Designing a minibinder against a terminase small subunit

The site on this terminase small subunit from Thermodesulfobacteriota poses a problem of mixed chemistry. Oily and acidic side chains lie close together on helices, bordered by loops containing proline and glycine. A binder has to cover nonpolar surface while repaying any polar group it takes away from water.

The target sequence, possibly one domain of the protein: MTDQTAATQGYYRHIGPPKNMKDGLCNFVQMIINAADAGNASEAMYLAVDLLDDLRNGTYDGAMGISAASAKSNLERQMEKDRAEATETARQEYIKGVQHGMEHKRREILLALGLEA

The starting design, a helical minibinder of 92 residues: MSEEEIEKHKEESFRLFYEKLLPPWLAARKKFFADPESLSLEELREIKKEAAKALAFARGIVFLPPGGKEQMKEMKKLIKLVNEQIAKKEAQ

All structures and binding outcomes here come from a computer model, and none is measured. Each variant is made from the working design, the best so far, and compared with it. Replacements always refer to the binder.

1. What does I61L, in the loop after the binder's second helix, do to predicted affinity? Result: it stays about the same. Leucine rests against target P18 just as isoleucine does, so this proline appears indifferent to where the side chain branches. The working design keeps I61.

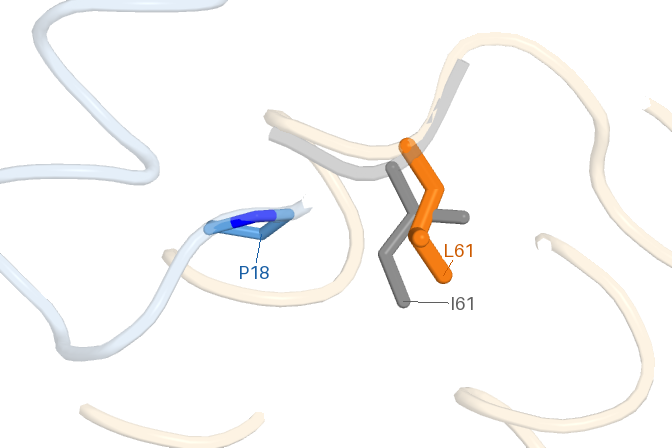
I61L beside target P18, with the old side chain in gray, the new one in orange and target residues in blue. Only one of the repeated predictions is pictured each time, with dashes for its possible hydrogen bonds; the text goes by what most predictions agree on, which may be fewer bonds.

2. How does F63Y, in the same loop, fare? Result: computed binding goes up. Phenylalanine has no steady partner, whereas tyrosine lies against target Q9. Elsewhere, binder M1 meets target R13, binder H9 hydrogen-bonds to the backbone of target I15, and binder F57 reaches target K19. The added hydroxyl may suit these polar surroundings, though the gain could also come from the other contacts. F63Y joins the working design.

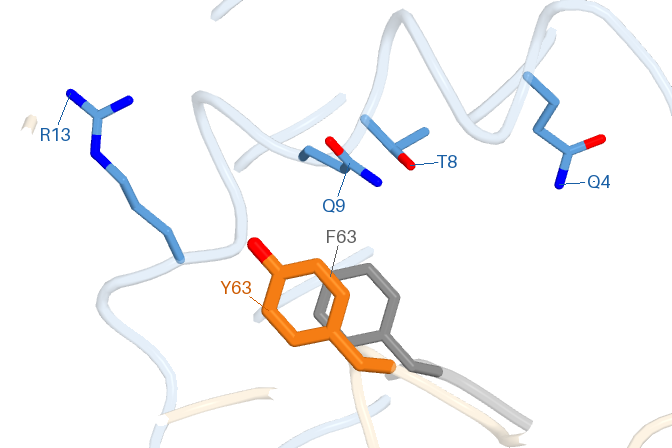
F63Y with target Q4, T8, Q9 and R13.

3. What follows from K69E, a charge reversal in the third helix? Result: predicted affinity hardly moves. Lysine touches target M1, while glutamate only grazes target Q4, and the backbone of binder V62 gains a hydrogen bond to that glutamine. Charge seems to matter little here, and K69 stays.

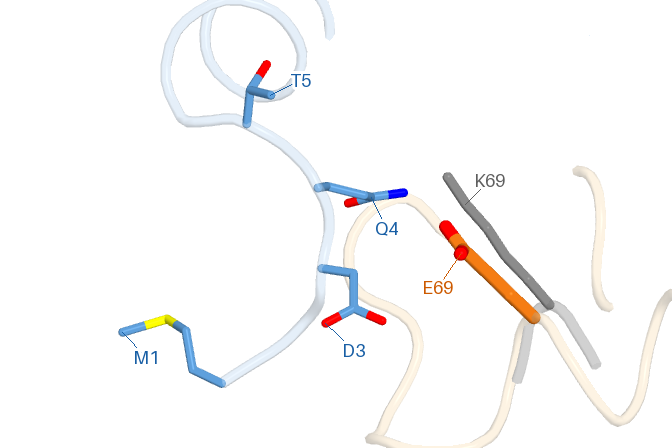
K69E with target M1, D3, Q4 and T5.

4. Does F57Y, in the second helix, alter computed binding? Result: not appreciably. Both rings lie against target K19, N20 and M21, and the hydroxyl finds no hydrogen-bond partner on the target. The replacement is not carried forward.

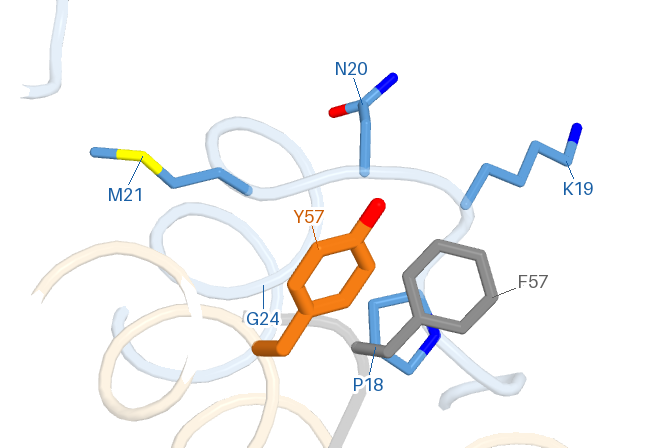
F57Y with target P18, K19, N20, M21 and G24.

5. What happens with A52Y, also in the second helix? Result: the variant is far less likely to bind, by the model. Alanine sits just within reach of target T59, Y60 and A63, but with tyrosine no reliable placement of the binder emerges. A plausible reading is that the helix passes too close to this target loop to admit a ring. A52 remains.

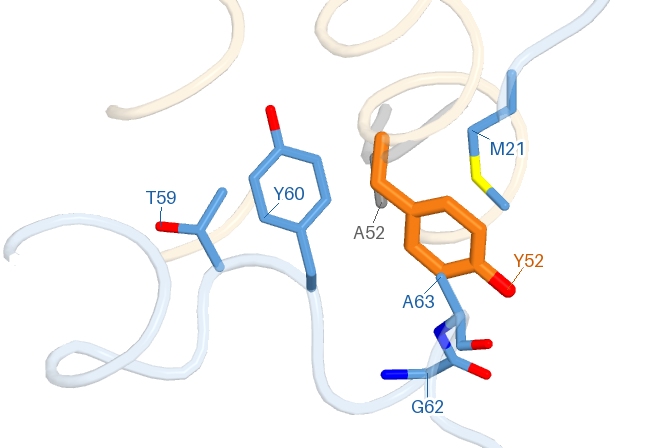
A52Y with target M21, T59, Y60, G62 and A63.

6. How does the model respond to F57M, in the second helix? Result: predicted affinity increases greatly. Phenylalanine contacts target K19, N20 and M21, whereas methionine contacts P18 and N20, and binder E12 loses its hold on target P17. The contacts alone do not explain so large a gain. Since phenylalanine and tyrosine perform alike, a slim, flexible chain may fit this loop better than a rigid ring. F57M enters the working design.

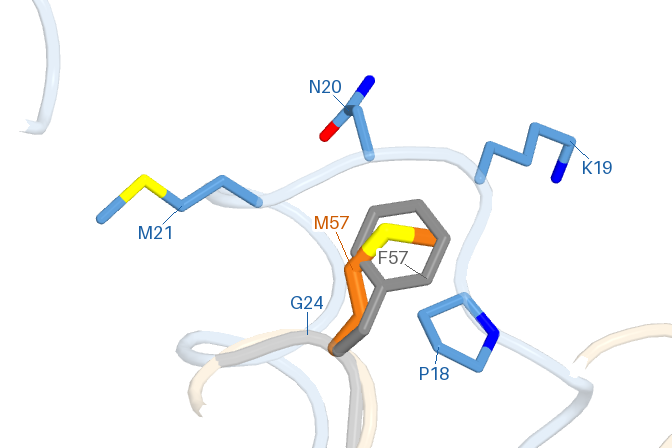
F57M with target P18, K19, N20, M21 and G24.

7. What is the effect of K49T, earlier in that helix? Result: computed binding is essentially unchanged. Threonine touches target A63 as lysine does, suggesting that this contact needs neither length nor charge. Binder R59 loses target L51, while binder K30 pairs with target E85 and binder K31 and E46 reach target L75. These shifts bring no net benefit, and K49 stays.

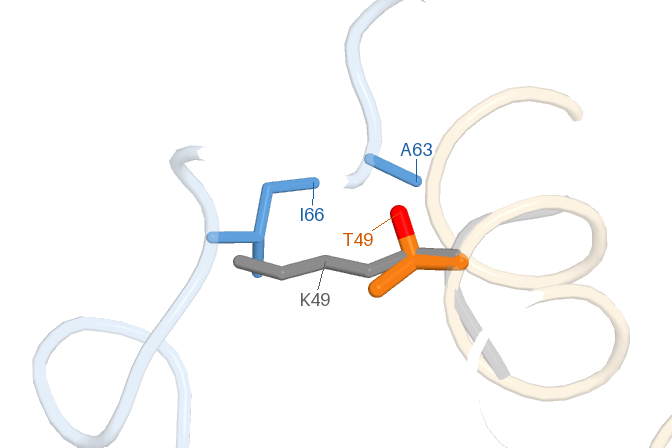
K49T with target A63 and I66, the old binder overlaid on the new pose.

8. How does H9F/L16Y/R59H/K76F, spread over all three helices, perform? Result: computed binding goes down sharply, and the model cannot settle on a bound arrangement. In the working design, H9 contacts target P17 and the I15 backbone, and L16 contacts P18. Binder R59 and K76 both form salt bridges to target D50 and D54, and R59 also touches F28 and L51 and hydrogen-bonds to Y60. Phenylalanine and a mostly neutral histidine would leave those aspartates uncompensated. That is a likely cause, but four simultaneous replacements prevent assigning blame. None is kept.

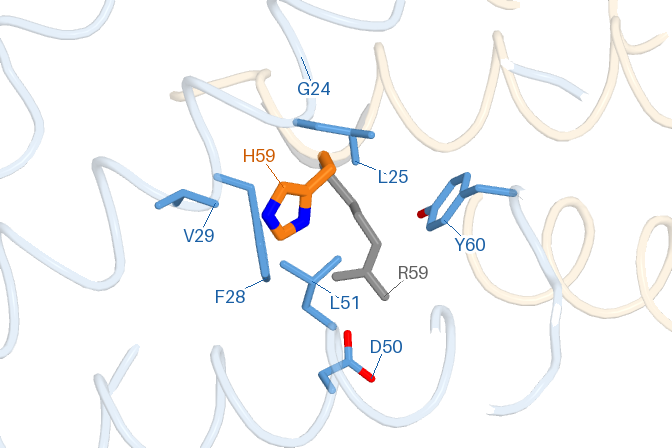
R59H with target G24, L25, F28, V29, D50, L51 and Y60, the variant overlaid on the earlier design's pose.

9. What about G60V, at the end of the second helix? Result: predicted affinity decreases steeply. The glycine backbone hydrogen-bonds to target N27, while the valine variant yields no trustworthy complex. A branched side chain probably obstructs this close approach, or disfavors a backbone turn that glycine makes easily. G60 is retained.

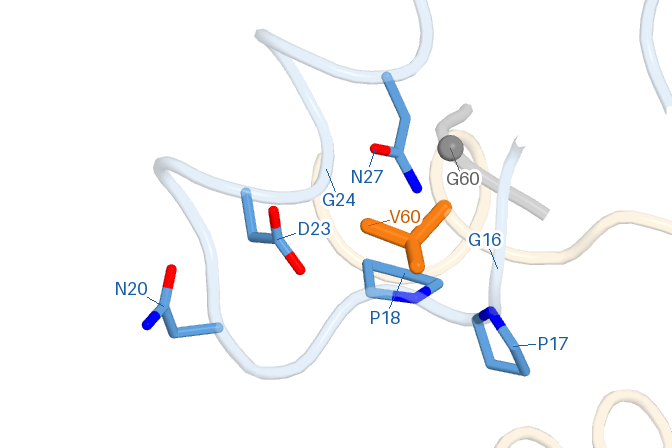
G60V with target G16, P17, P18, N20, D23, G24 and N27, the variant overlaid on the earlier design's pose.

10. Where does K49Y, in the second helix, leave the design? Result: it is about as likely to bind as before, by the model. Tyrosine trades lysine's contact with target A63 for one with I66, and binder K69 now touches target D3. With lysine, threonine and tyrosine all comparable, position 49 looks permissive. The working design is unchanged.

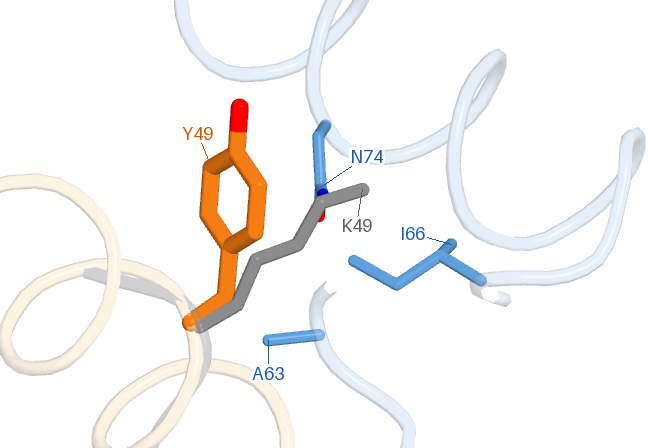
K49Y with target A63, I66 and N74, the old binder overlaid on the new pose.

11. Does E12D, which shortens an acidic side chain in the first helix, make a difference? Result: computed binding holds level. Either residue merely brushes target P17, whose ring offers a carboxylate no charge partner. Binder P23 picks up target A86 and T87, and binder A27 meets target D82, but these contacts away from the main site bring no evident reward. E12 stays.

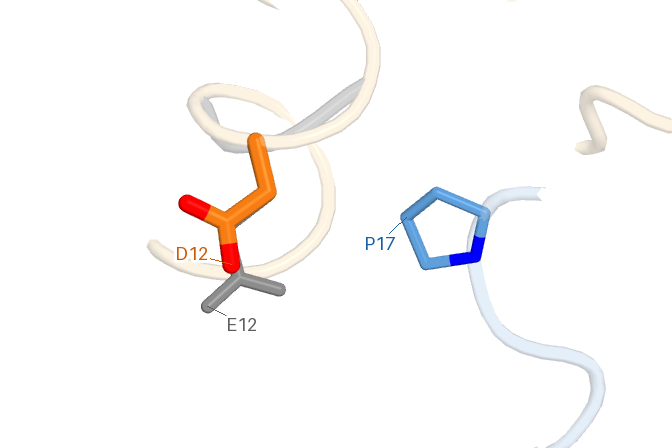
E12D beside target P17, the old binder overlaid on the new pose.

12. What comes of I6F/E12Y/R59K/K69R, again spanning all three helices? Result: there is little change in predicted affinity. F6 reaches target Q9 where isoleucine has no steady contact, Y12 sits more fully on target P17, and binder M57 adds target K19. Position 69 has no steady partner either way. K59 keeps the salt bridges to target D50 and D54 and the contact with F28, but loses L51 and the hydrogen bonds to Y60 and the D50 backbone. Preserving the positive charge may be enough, although gains and losses could be cancelling. The set is not adopted.

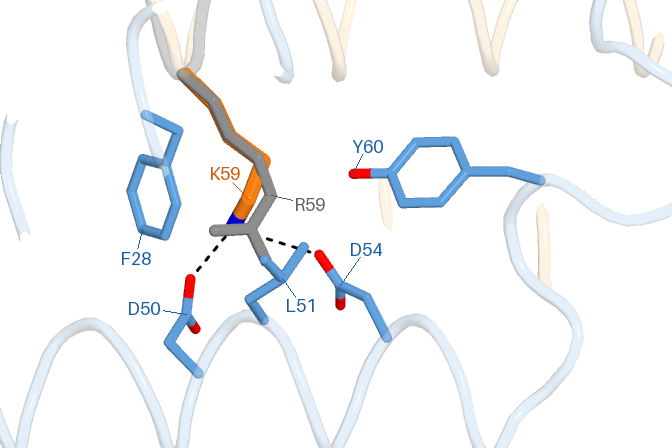
R59K with target F28, D50, L51, D54 and Y60, the old binder overlaid on the new pose.

13. How does L16M/K48I/K53Y/Y63F, in the first two helices and the following loop, compare? Result: the model finds it much less likely to bind. The binder shifts on the target. Isoleucine cannot make the hydrogen bonds that K48 donates to the backbone of target G58 and D61, and it only skims G62. M16 adds target P17 to P18, Y53 keeps target M21, and F63 touches target Y12, where binder Y63 by now has no steady contact. Binder M1 moves from target R13 to Y12, and binder K49 loses target A63. Losing the K48 bonds and undoing F63Y are both plausible causes, but neither is isolated here. All four replacements are dropped.

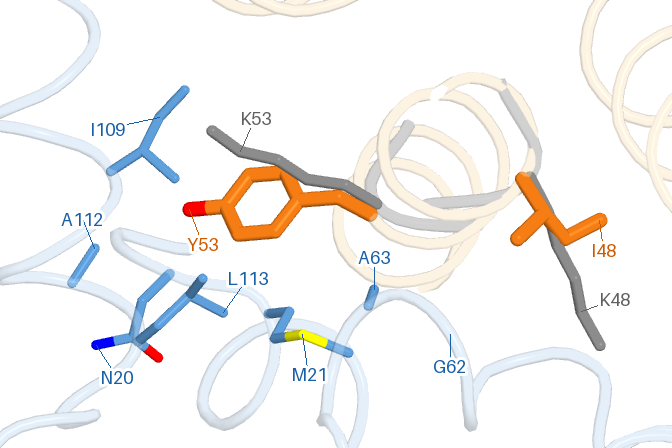
K53Y and K48I with target N20, M21, G62, A63, I109, A112 and L113, the old binder overlaid on the new pose.

14. What does R59Y, in the second helix, do on its own? Result: predicted affinity decreases. Tyrosine still touches target F28 and hydrogen-bonds to D54, but both salt bridges disappear, along with the contacts to L51 and Y60. Considering also the lysine in variant 12, the likely lesson is that a neutral hydroxyl is a poor substitute for a positive charge beside two aspartates. R59 stays.

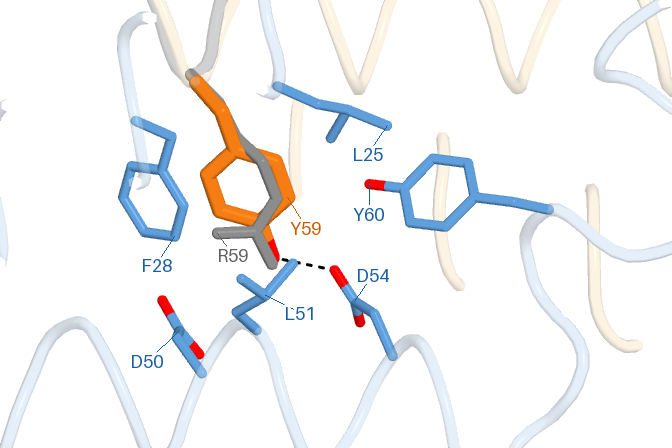
R59Y with target L25, F28, D50, L51, D54 and Y60.

15. Is the design affected by K69L, in the third helix? Result: computed binding is much the same. Neither lysine nor leucine has a steady target contact, so the nonpolar side chain apparently finds nothing to cover. This agrees with the tolerance of glutamate here, and K69 remains.

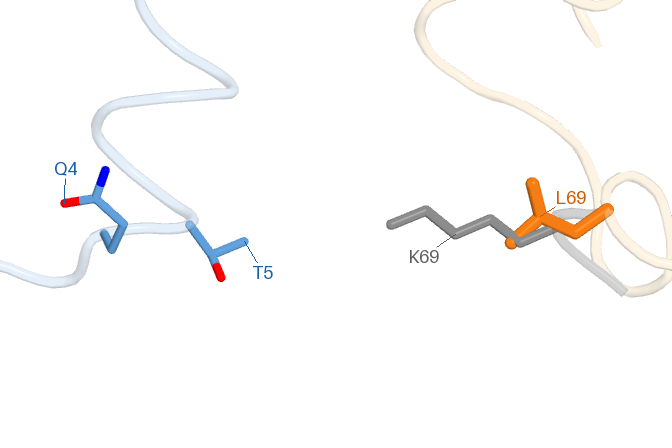
K69L with target Q4 and T5.

16. What is the outcome of I6V/H9T/W25Y/L55N, in the first two helices? Result: computed binding goes up. At position 55, leucine's nonpolar contact with target Y60 becomes a hydrogen bond from asparagine, whose amide can complement a tyrosine hydroxyl. T9 gives up histidine's bond to the target I15 backbone and only lightly touches I15, G16 and P17. V6 comes just within reach of target R13, position 25 still has no steady contact, and binder M57 adds target K19. The new hydrogen bond is an appealing explanation, but no replacement is tested alone. All four join the working design.

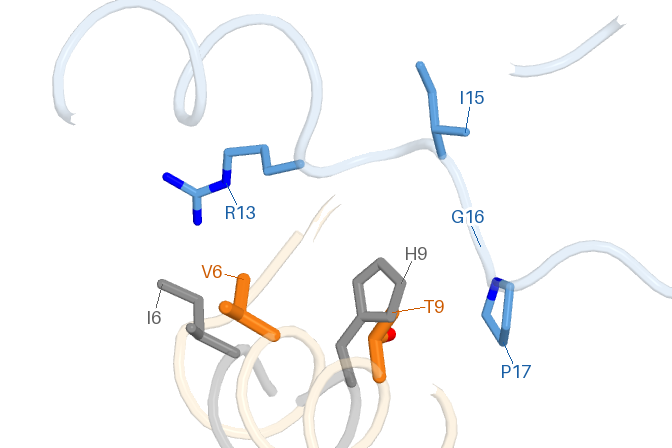
H9T and I6V with target R13, I15, G16 and P17, the old binder overlaid on the new pose.

The best design overall carries I6V/H9T/W25Y/L55N/F57M/F63Y. Its predicted affinity is far above that of the starting design, and the model is confident in its interface.

The final sequence: MSEEEVEKTKEESFRLFYEKLLPPYLAARKKFFADPESLSLEELREIKKEAAKANAMARGIVYLPPGGKEQMKEMKKLIKLVNEQIAKKEAQ

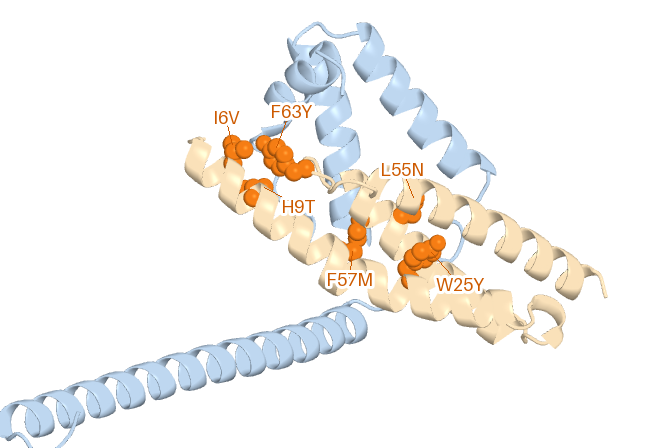
The whole final complex, with the target in pale blue, the binder in pale orange and side chains that differ from the start as orange spheres.

For this target, the predictions favor an interface centered on the binder's second helix. Position 59 calls for a long, positive side chain, which together with binder K76 meets target D50 and D54. Arginine there also covers target F28 and L51 and hydrogen-bonds to Y60. Position 57 favors flexible methionine over phenylalanine or tyrosine along target P18 to N20, and position 63 favors tyrosine over phenylalanine. Small residues are preferred where the chains come close: alanine at 52, and glycine at 60 beside target N27.

Supporting contacts are less directly tested. Binder L16, I61 and V62 cover target P18, Y12 and I15, while binder K53 and A56 meet target M21. Binder K48 and N83 hydrogen-bond to the target backbone around G58, and binder N55 to target Y60. Positions 12, 49 and 69 tolerate the replacements tried. The predictions argue against adding bulk at 52 or 60, removing the charge at 59 and, more tentatively, giving up the lysines at 48 and 76.